# Substitutions in a minibinder against an archaeal ASCH domain protein

Our target is an ASCH domain-containing protein from Archaea.

Target sequence: MKALSLKQPWADLIVQGKKIIETRKWRTNFRGEFYIHASKSFDKKNCESFGIKNPVTGALIGKVELVNVKEYKNKKEFDEDYRKHFAKNFVRYGYLLRNIKRINPVPYKGKLNFFEVKTKHLNSV

Starting minibinder: SLEETLKILEKIYAILDKMFDAVEKMQKENPSPELQEMLDIIDNMGGVVEEMMNEVEEMIENQ

The predicted pose of the binder on its target:
Amino acid sequence: MKALSLKQPWADLIVQGKKIIETRKWRTNFRGEFYIHASKSFDKKNCESFGIKNPVTGALIGKVELVNVKEYKNKKEFDEDYRKHFAKNFVRYGYLLRNIKRINPVPYKGKLNFFEVKTKHLNSV
Amino acid sequence: SLEETLKILEKIYAILDKMFDAVEKMQKENPSPELQEMLDIIDNMGGVVEEMMNEVEEMIENQ
């Protein structure tokens, strides 16, 4: 199963069901379930703004489904979805997320972009 | 410099975008699993370059 690494608080907002669009400059053809990975580094100022004092980092924290990719034509269209993505800076694509499931945190090293997680290896540790 | 690094990453990003468009056109005209694999590789590289650009932008902001 794939995973995607995000800084807190954005990883937590996804697994809480508040952030249902992940914003990206680059498109993807990937569809299906993936792990949300909370990266080792985090955005302290935004964590404080969202009331997250001790964010989980360096771990898998949930699962979601990438169901579609929305292309934003302009900043106006992008900003209309602000309450779904929480991003200020216009980017072309929104990865639409559904079927959110929180899991007990599993320590795991993150990688850039989508990466494969070895579940059998996790269970043997 | 970090600004020069960002400019280079932007150039790489633009090249990947052009490569994607060229291979996508070939796939539409003559579909094959090899061309689909090339599209998947280019998409992965594009996502990696995007994340690299985001990290460099953050480093510039934190100077």

Every structure and binding effect here is a model prediction, so experiments might tell a different story.

## G46P/M52N

Our first candidate, G46P/M52N, is predicted to be a far poorer binder than its parent, the starting design. In the parent's second helix, G46 grazes target W26 and M52 grazes target L112; the candidate has no reliable bound position. Proline may distort the helix, and asparagine gives up hydrophobic bulk, but we cannot separate their effects.

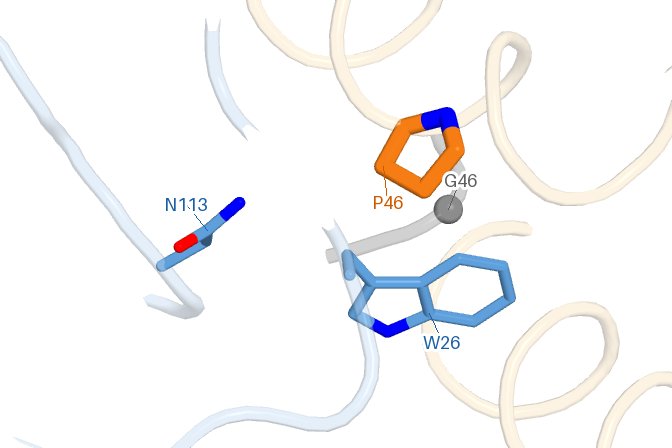
G46P near target W26 and N113, with the old residue in gray, the new one in orange and the target's residues in blue. In every panel, a dashed line is a polar contact in that particular model; only those that persist from model to model count as bonds in the text.

## N44D/E55R

The computed effect of N44D/E55R on binding is severely detrimental. Binder N44 hydrogen-bonds to target N113, and E55 forms a salt bridge with target K7. After the substitutions, the binder's placement is uncertain. Arginine facing lysine suggests repulsion, though the new charge at 44 could also contribute.

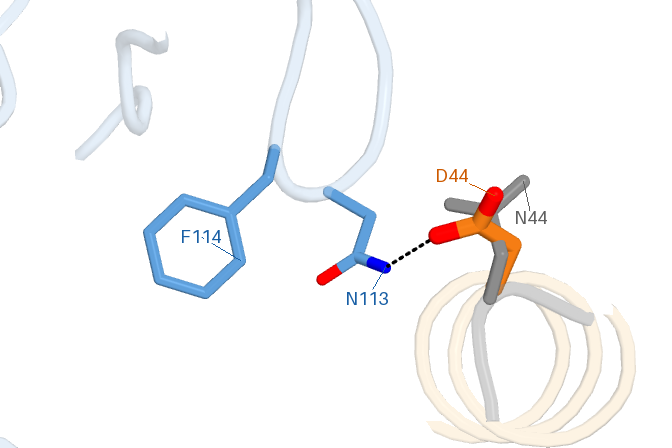
N44D beside target N113 and F114.

## D43H

The D43H candidate's predicted affinity is far lower than the parent's. Binder D43 rests against target W26, hydrogen-bonds to it and pairs with target R27. With histidine, no convincing complex emerges. A bulkier, mostly neutral ring is probably a poor substitute for a compact acid here.

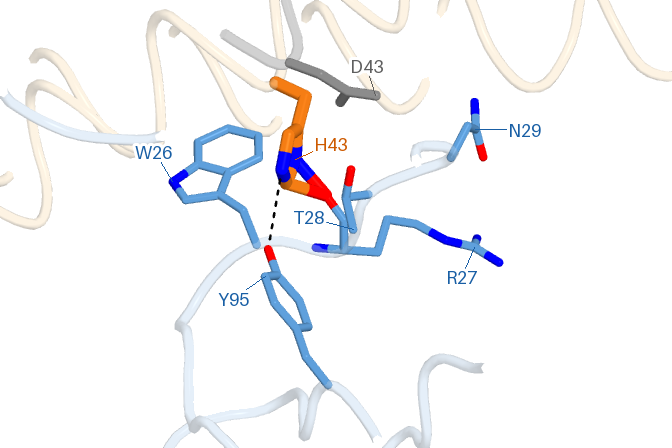
D43H with target W26, R27, T28 and N29.

## V48I/E50L

V48I/E50L is worth a look, because it greatly impairs modelled binding. Binder V48 leans on target L112, while E50 lies along target R24 and K25 and hydrogen-bonds to the backbone of K25 and W26. The candidate cannot be placed reliably. Leucine's side chain cannot make those hydrogen bonds, so it is the likelier culprit, although isoleucine also adds bulk.

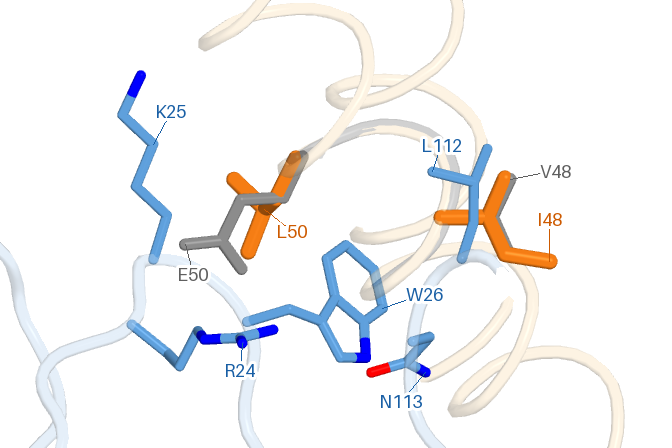
V48I/E50L overlaid on the parent's pose, near target R24, K25, W26 and L112.

## G46W

Candidate G46W behaves, in prediction, as a badly compromised binder. The binder's glycine only brushes target W26, yet tryptophan alone leaves the docking unresolved. We can infer that a light contact need not mean spare room: having no side chain may let the helix approach closely.

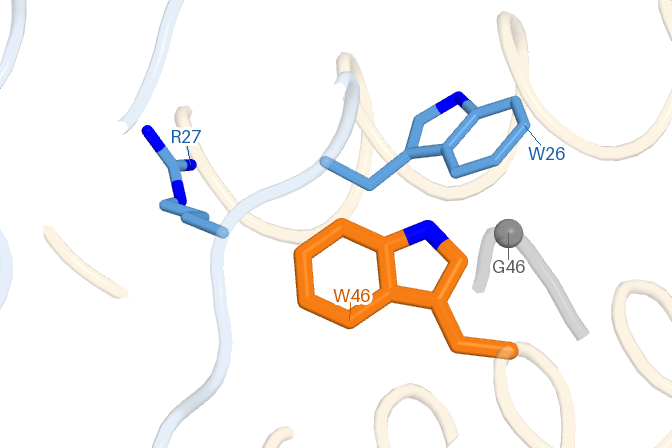
G46W next to target W26 and R27.

## G46K/E51I

The predicted effect of G46K/E51I is strongly unfavorable. Binder E51 forms a salt bridge with target R24, sits against L112 and N113, and hydrogen-bonds to the N113 backbone. Isoleucine cannot supply those polar interactions, and lysine at 46 may crowd target W26. Either could explain why no clear binding mode remains.

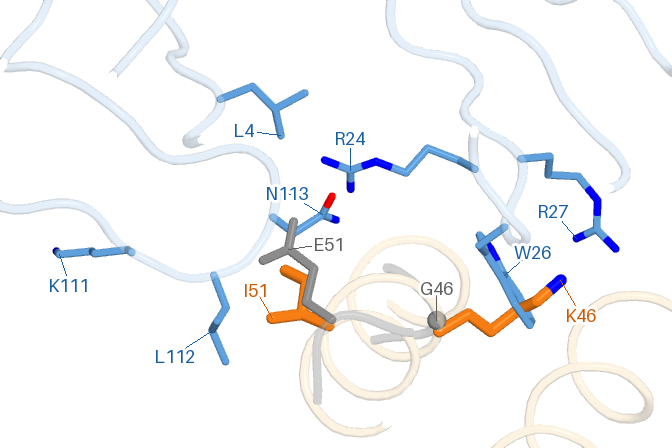
G46K/E51I superimposed on the parent's pose, with target R24, W26, L112 and N113.

## M53Q/E58K

For M53Q/E58K, computed affinity falls far below the parent's. Binder M53 just reaches target K25, and E58 pairs with target K7. The candidate has no dependable orientation. We again have a charge reversal facing K7, so repulsion is plausible, but losing methionine might also disturb the binder's own packing.

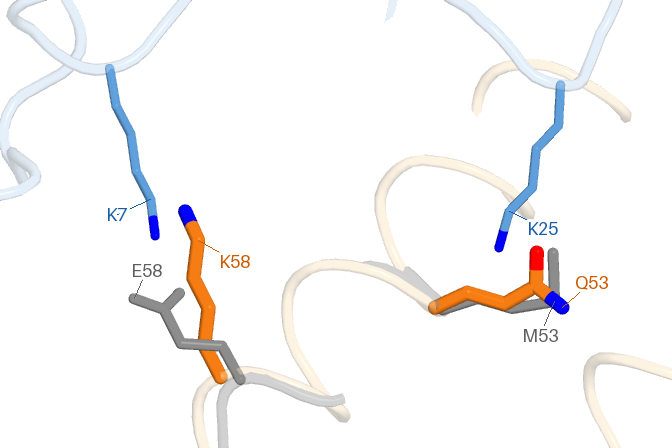
M53Q/E58K laid over the parent's pose, beside target K7 and K25.

## E50R/E51K

E50R/E51K deserves a look, because it is expected to weaken binding drastically. The binder's two glutamates engage target R24 and the backbone of K25, W26 and N113. With both turned positive, we get no credible complex, presumably because this basic patch repels them and neither side chain can accept hydrogen bonds.

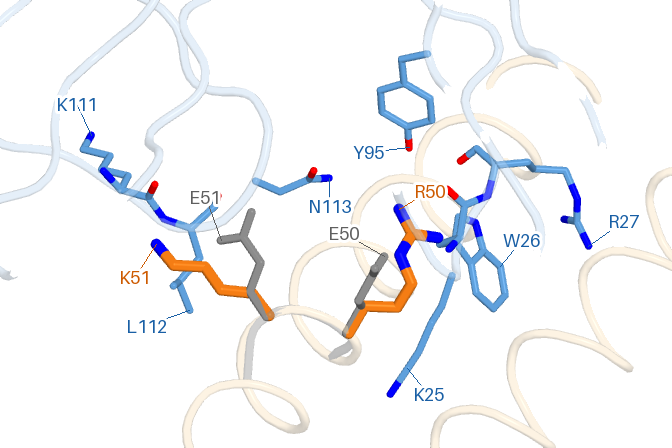
E50R/E51K on the parent's pose, with target K25, W26, L112 and N113.

## Y13F/D21T

Candidate Y13F/D21T comes out as an improved binder in the predictions and becomes our parent. In the first helix, F13 keeps tyrosine's packing against target K25 and W26 but gives up its hydrogen bond to the K25 backbone. D21 skims target R27, whereas T21 has no lasting contact. Binder D17 also loses its contacts with target W26 and R27. The hydroxyl appears dispensable, but these losses do not explain the gain.

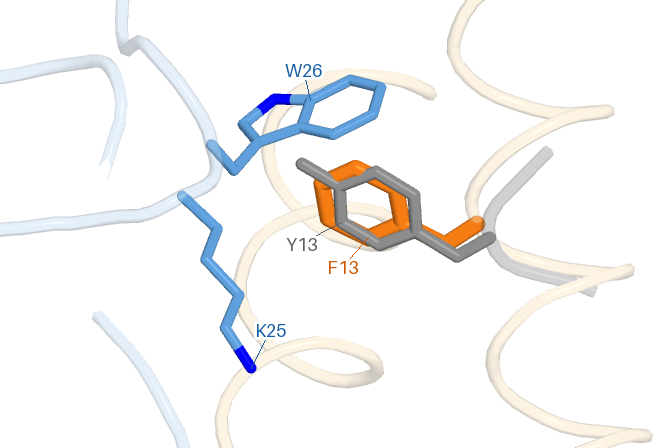
Y13F against target K25 and W26.

## F13D/E57K

The modelled effect of F13D/E57K on binding is very damaging. We remove the binder's ring from target K25 and W26, and reverse the charge that pairs with K25. No trustworthy arrangement results. That lysine seems to suit a hydrophobic partner along its stem and an acid at its tip, and this candidate removes both.

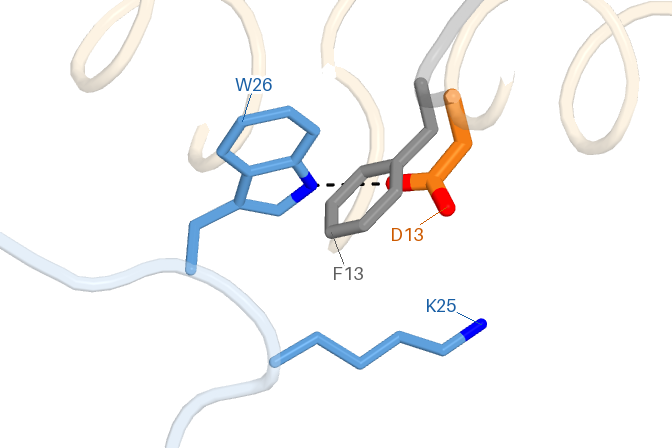
F13D near target K25 and W26.

## E50M/E51Q

The E50M/E51Q candidate's expected affinity is much lower than the parent's. Binder E50 and E51 grip target R24 and the neighboring loop backbones; without them, the bound geometry is undetermined. Glutamine can still hydrogen-bond and methionine can still pack, so similar size without charge appears insufficient for this pair.

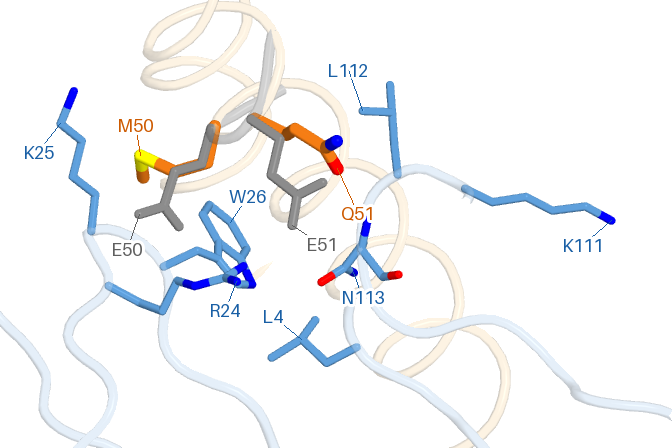
E50M/E51Q overlaid on the parent's pose, around target R24, K25, W26 and N113.

## L16K

L16K merits attention, because it sharply reduces predicted binding. Binder L16 nestles against target W26, and with lysine there is no well-defined complex. Burying a charge beside that ring is probably costly, and might also unsettle the binder's helices.

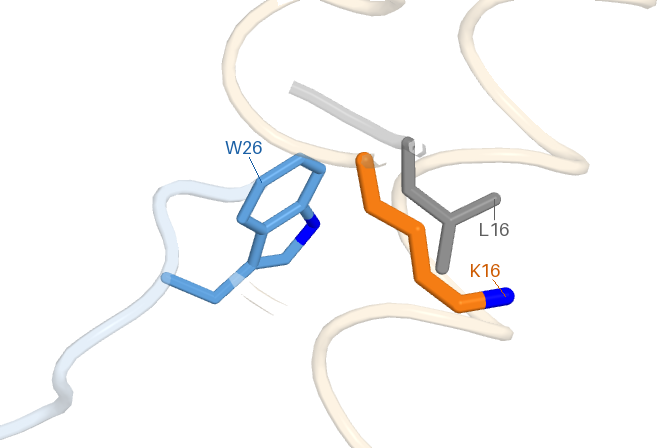
L16K beside target W26.

## E51G

Candidate E51G is modelled as a weaker binder than the parent. Glycine loses the salt bridge to target R24 and the hydrogen bond to the N113 backbone, keeping only a faint touch on L112. Binder D17 regains contact with target W26, apparently without compensating. This isolates a contribution from the side chain at 51, although glycine may also loosen the helix.

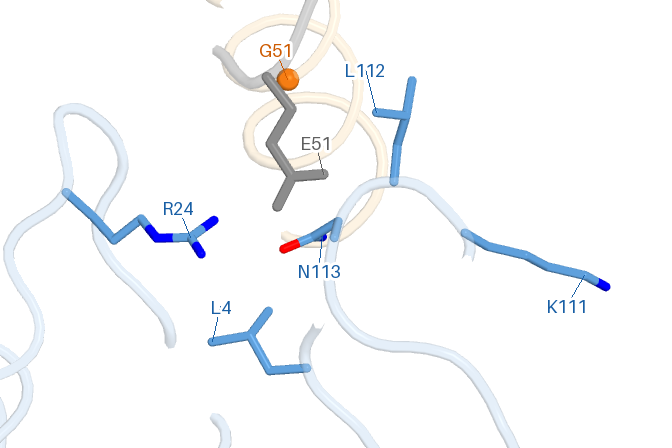
E51G with target R24, L112 and N113.

## E50Y/E51Y

The computed effect of E50Y/E51Y is heavily detrimental. Two large, neutral rings replace the binder's acids at target R24 and the adjoining loops, and the binder finds no reliable seat. Tyrosine can pack against arginine, but here that seems a poor exchange for the carboxylates.

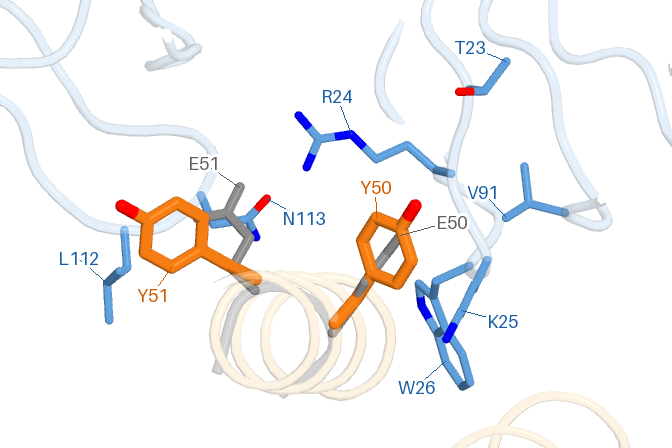
E50Y/E51Y among target R24, K25, W26, L112 and N113.

## I42V/E51D

For I42V/E51D, predicted affinity is far higher than the parent's, and we carry both substitutions forward. V42 touches target W26 more lightly than isoleucine does. D51 keeps the salt bridge to target R24, the packing on L112 and the hydrogen bond to the N113 backbone, though it no longer packs against N113.

Now look elsewhere: binder F20 gains packing on target N29, D43 on target T28, and the G47 backbone hydrogen-bonds to target R24. Shorter side chains may let the binder settle closer, but neither substitution can take the credit alone.

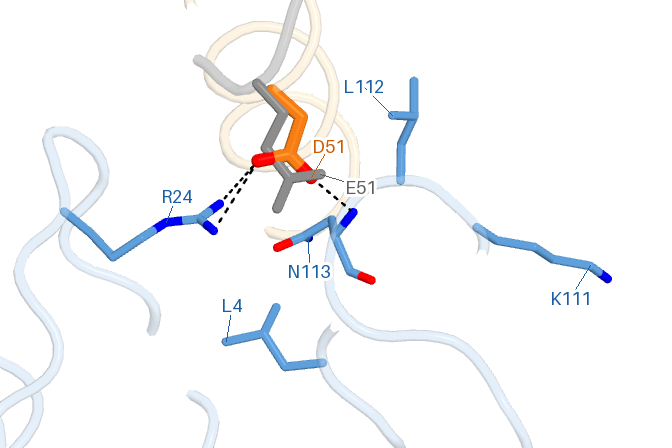
E51D near target R24, L112 and N113.

## D43E/D51S

D43E/D51S is worth examining, because it greatly weakens computed binding. In this parent, D43 hydrogen-bonds to target W26, T28 and the N29 backbone. E43 keeps much of that and adds contacts with N29, but loses the side-chain hydrogen bond to W26. S51 retains target L112 and N113 but loses the R24 salt bridge.

Binder L16, F20 and E24 also lose contacts with target W26, N29 and R27, respectively, while binder D17 gains a salt bridge to R27 and E50 packs against W26. The longer acid may shift the binder, and the missing charge may loosen it.

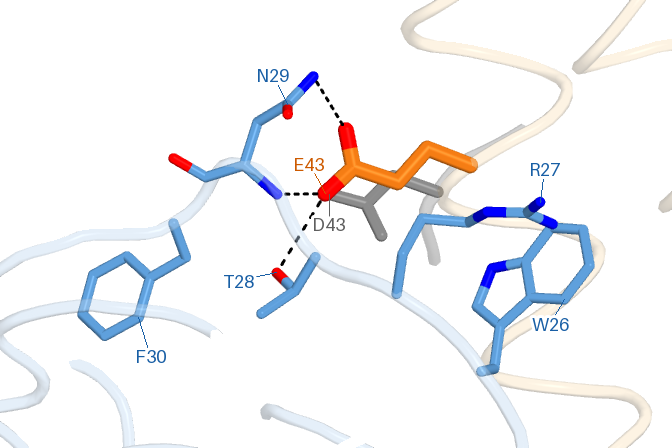
D43E alongside target W26, R27, T28 and N29.

## E61A

Candidate E61A is predicted to be an improved binder, and we keep it. Neither glutamate nor alanine at binder position 61 makes sustained contact with the target, though binder E24 gains a hydrogen bond to target N29. Alanine may steady the helix or ease repulsion among nearby acids; the local contacts offer no explanation.

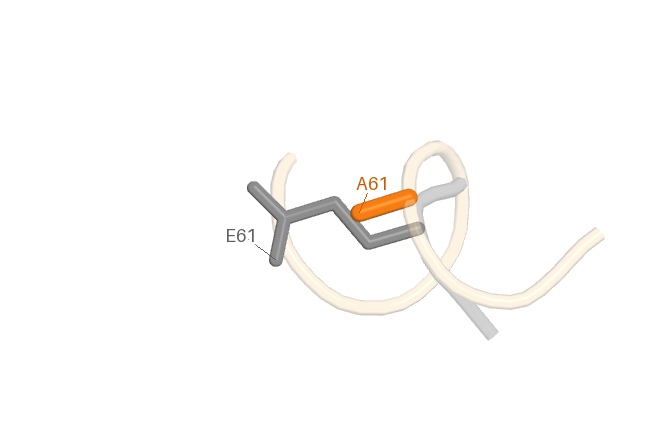
E61A, with no target residue close enough to draw.

## Y13F/D21T/I42V/E51D/E61A

Together, these substitutions give our best design, with a confidently modelled interface and far better predicted binding than the start.

Final sequence: SLEETLKILEKIFAILDKMFTAVEKMQKENPSPELQEMLDIVDNMGGVVEDMMNEVEEMIANQ

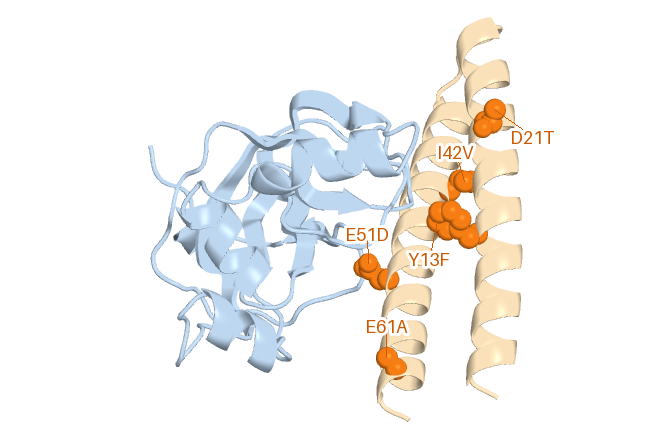
The final complex, with the target pale blue, the binder pale orange and the substituted side chains as orange spheres.

So what does this target want? The predictions favor hydrophobic side chains around target W26, supplied by binder F13, L16, F20 and V42, with V48 against target L112.

They also favor well-placed acids. Binder E50 and D51 engage target R24 and the loop backbones, while D43 hydrogen-bonds to target W26, T28 and N29. Farther out, binder E24, E57 and E58 pair with target R27, K25 and K7, respectively. Aspartate looks preferable to glutamate at 43 and 51, although both comparisons involve paired substitutions.

Finally, the predictions favor keeping glycine at binder position 46, and argue against histidine at 43, charge in the hydrophobic patch, neutral replacements for the central acids, and positive side chains facing the target's lysines and arginines.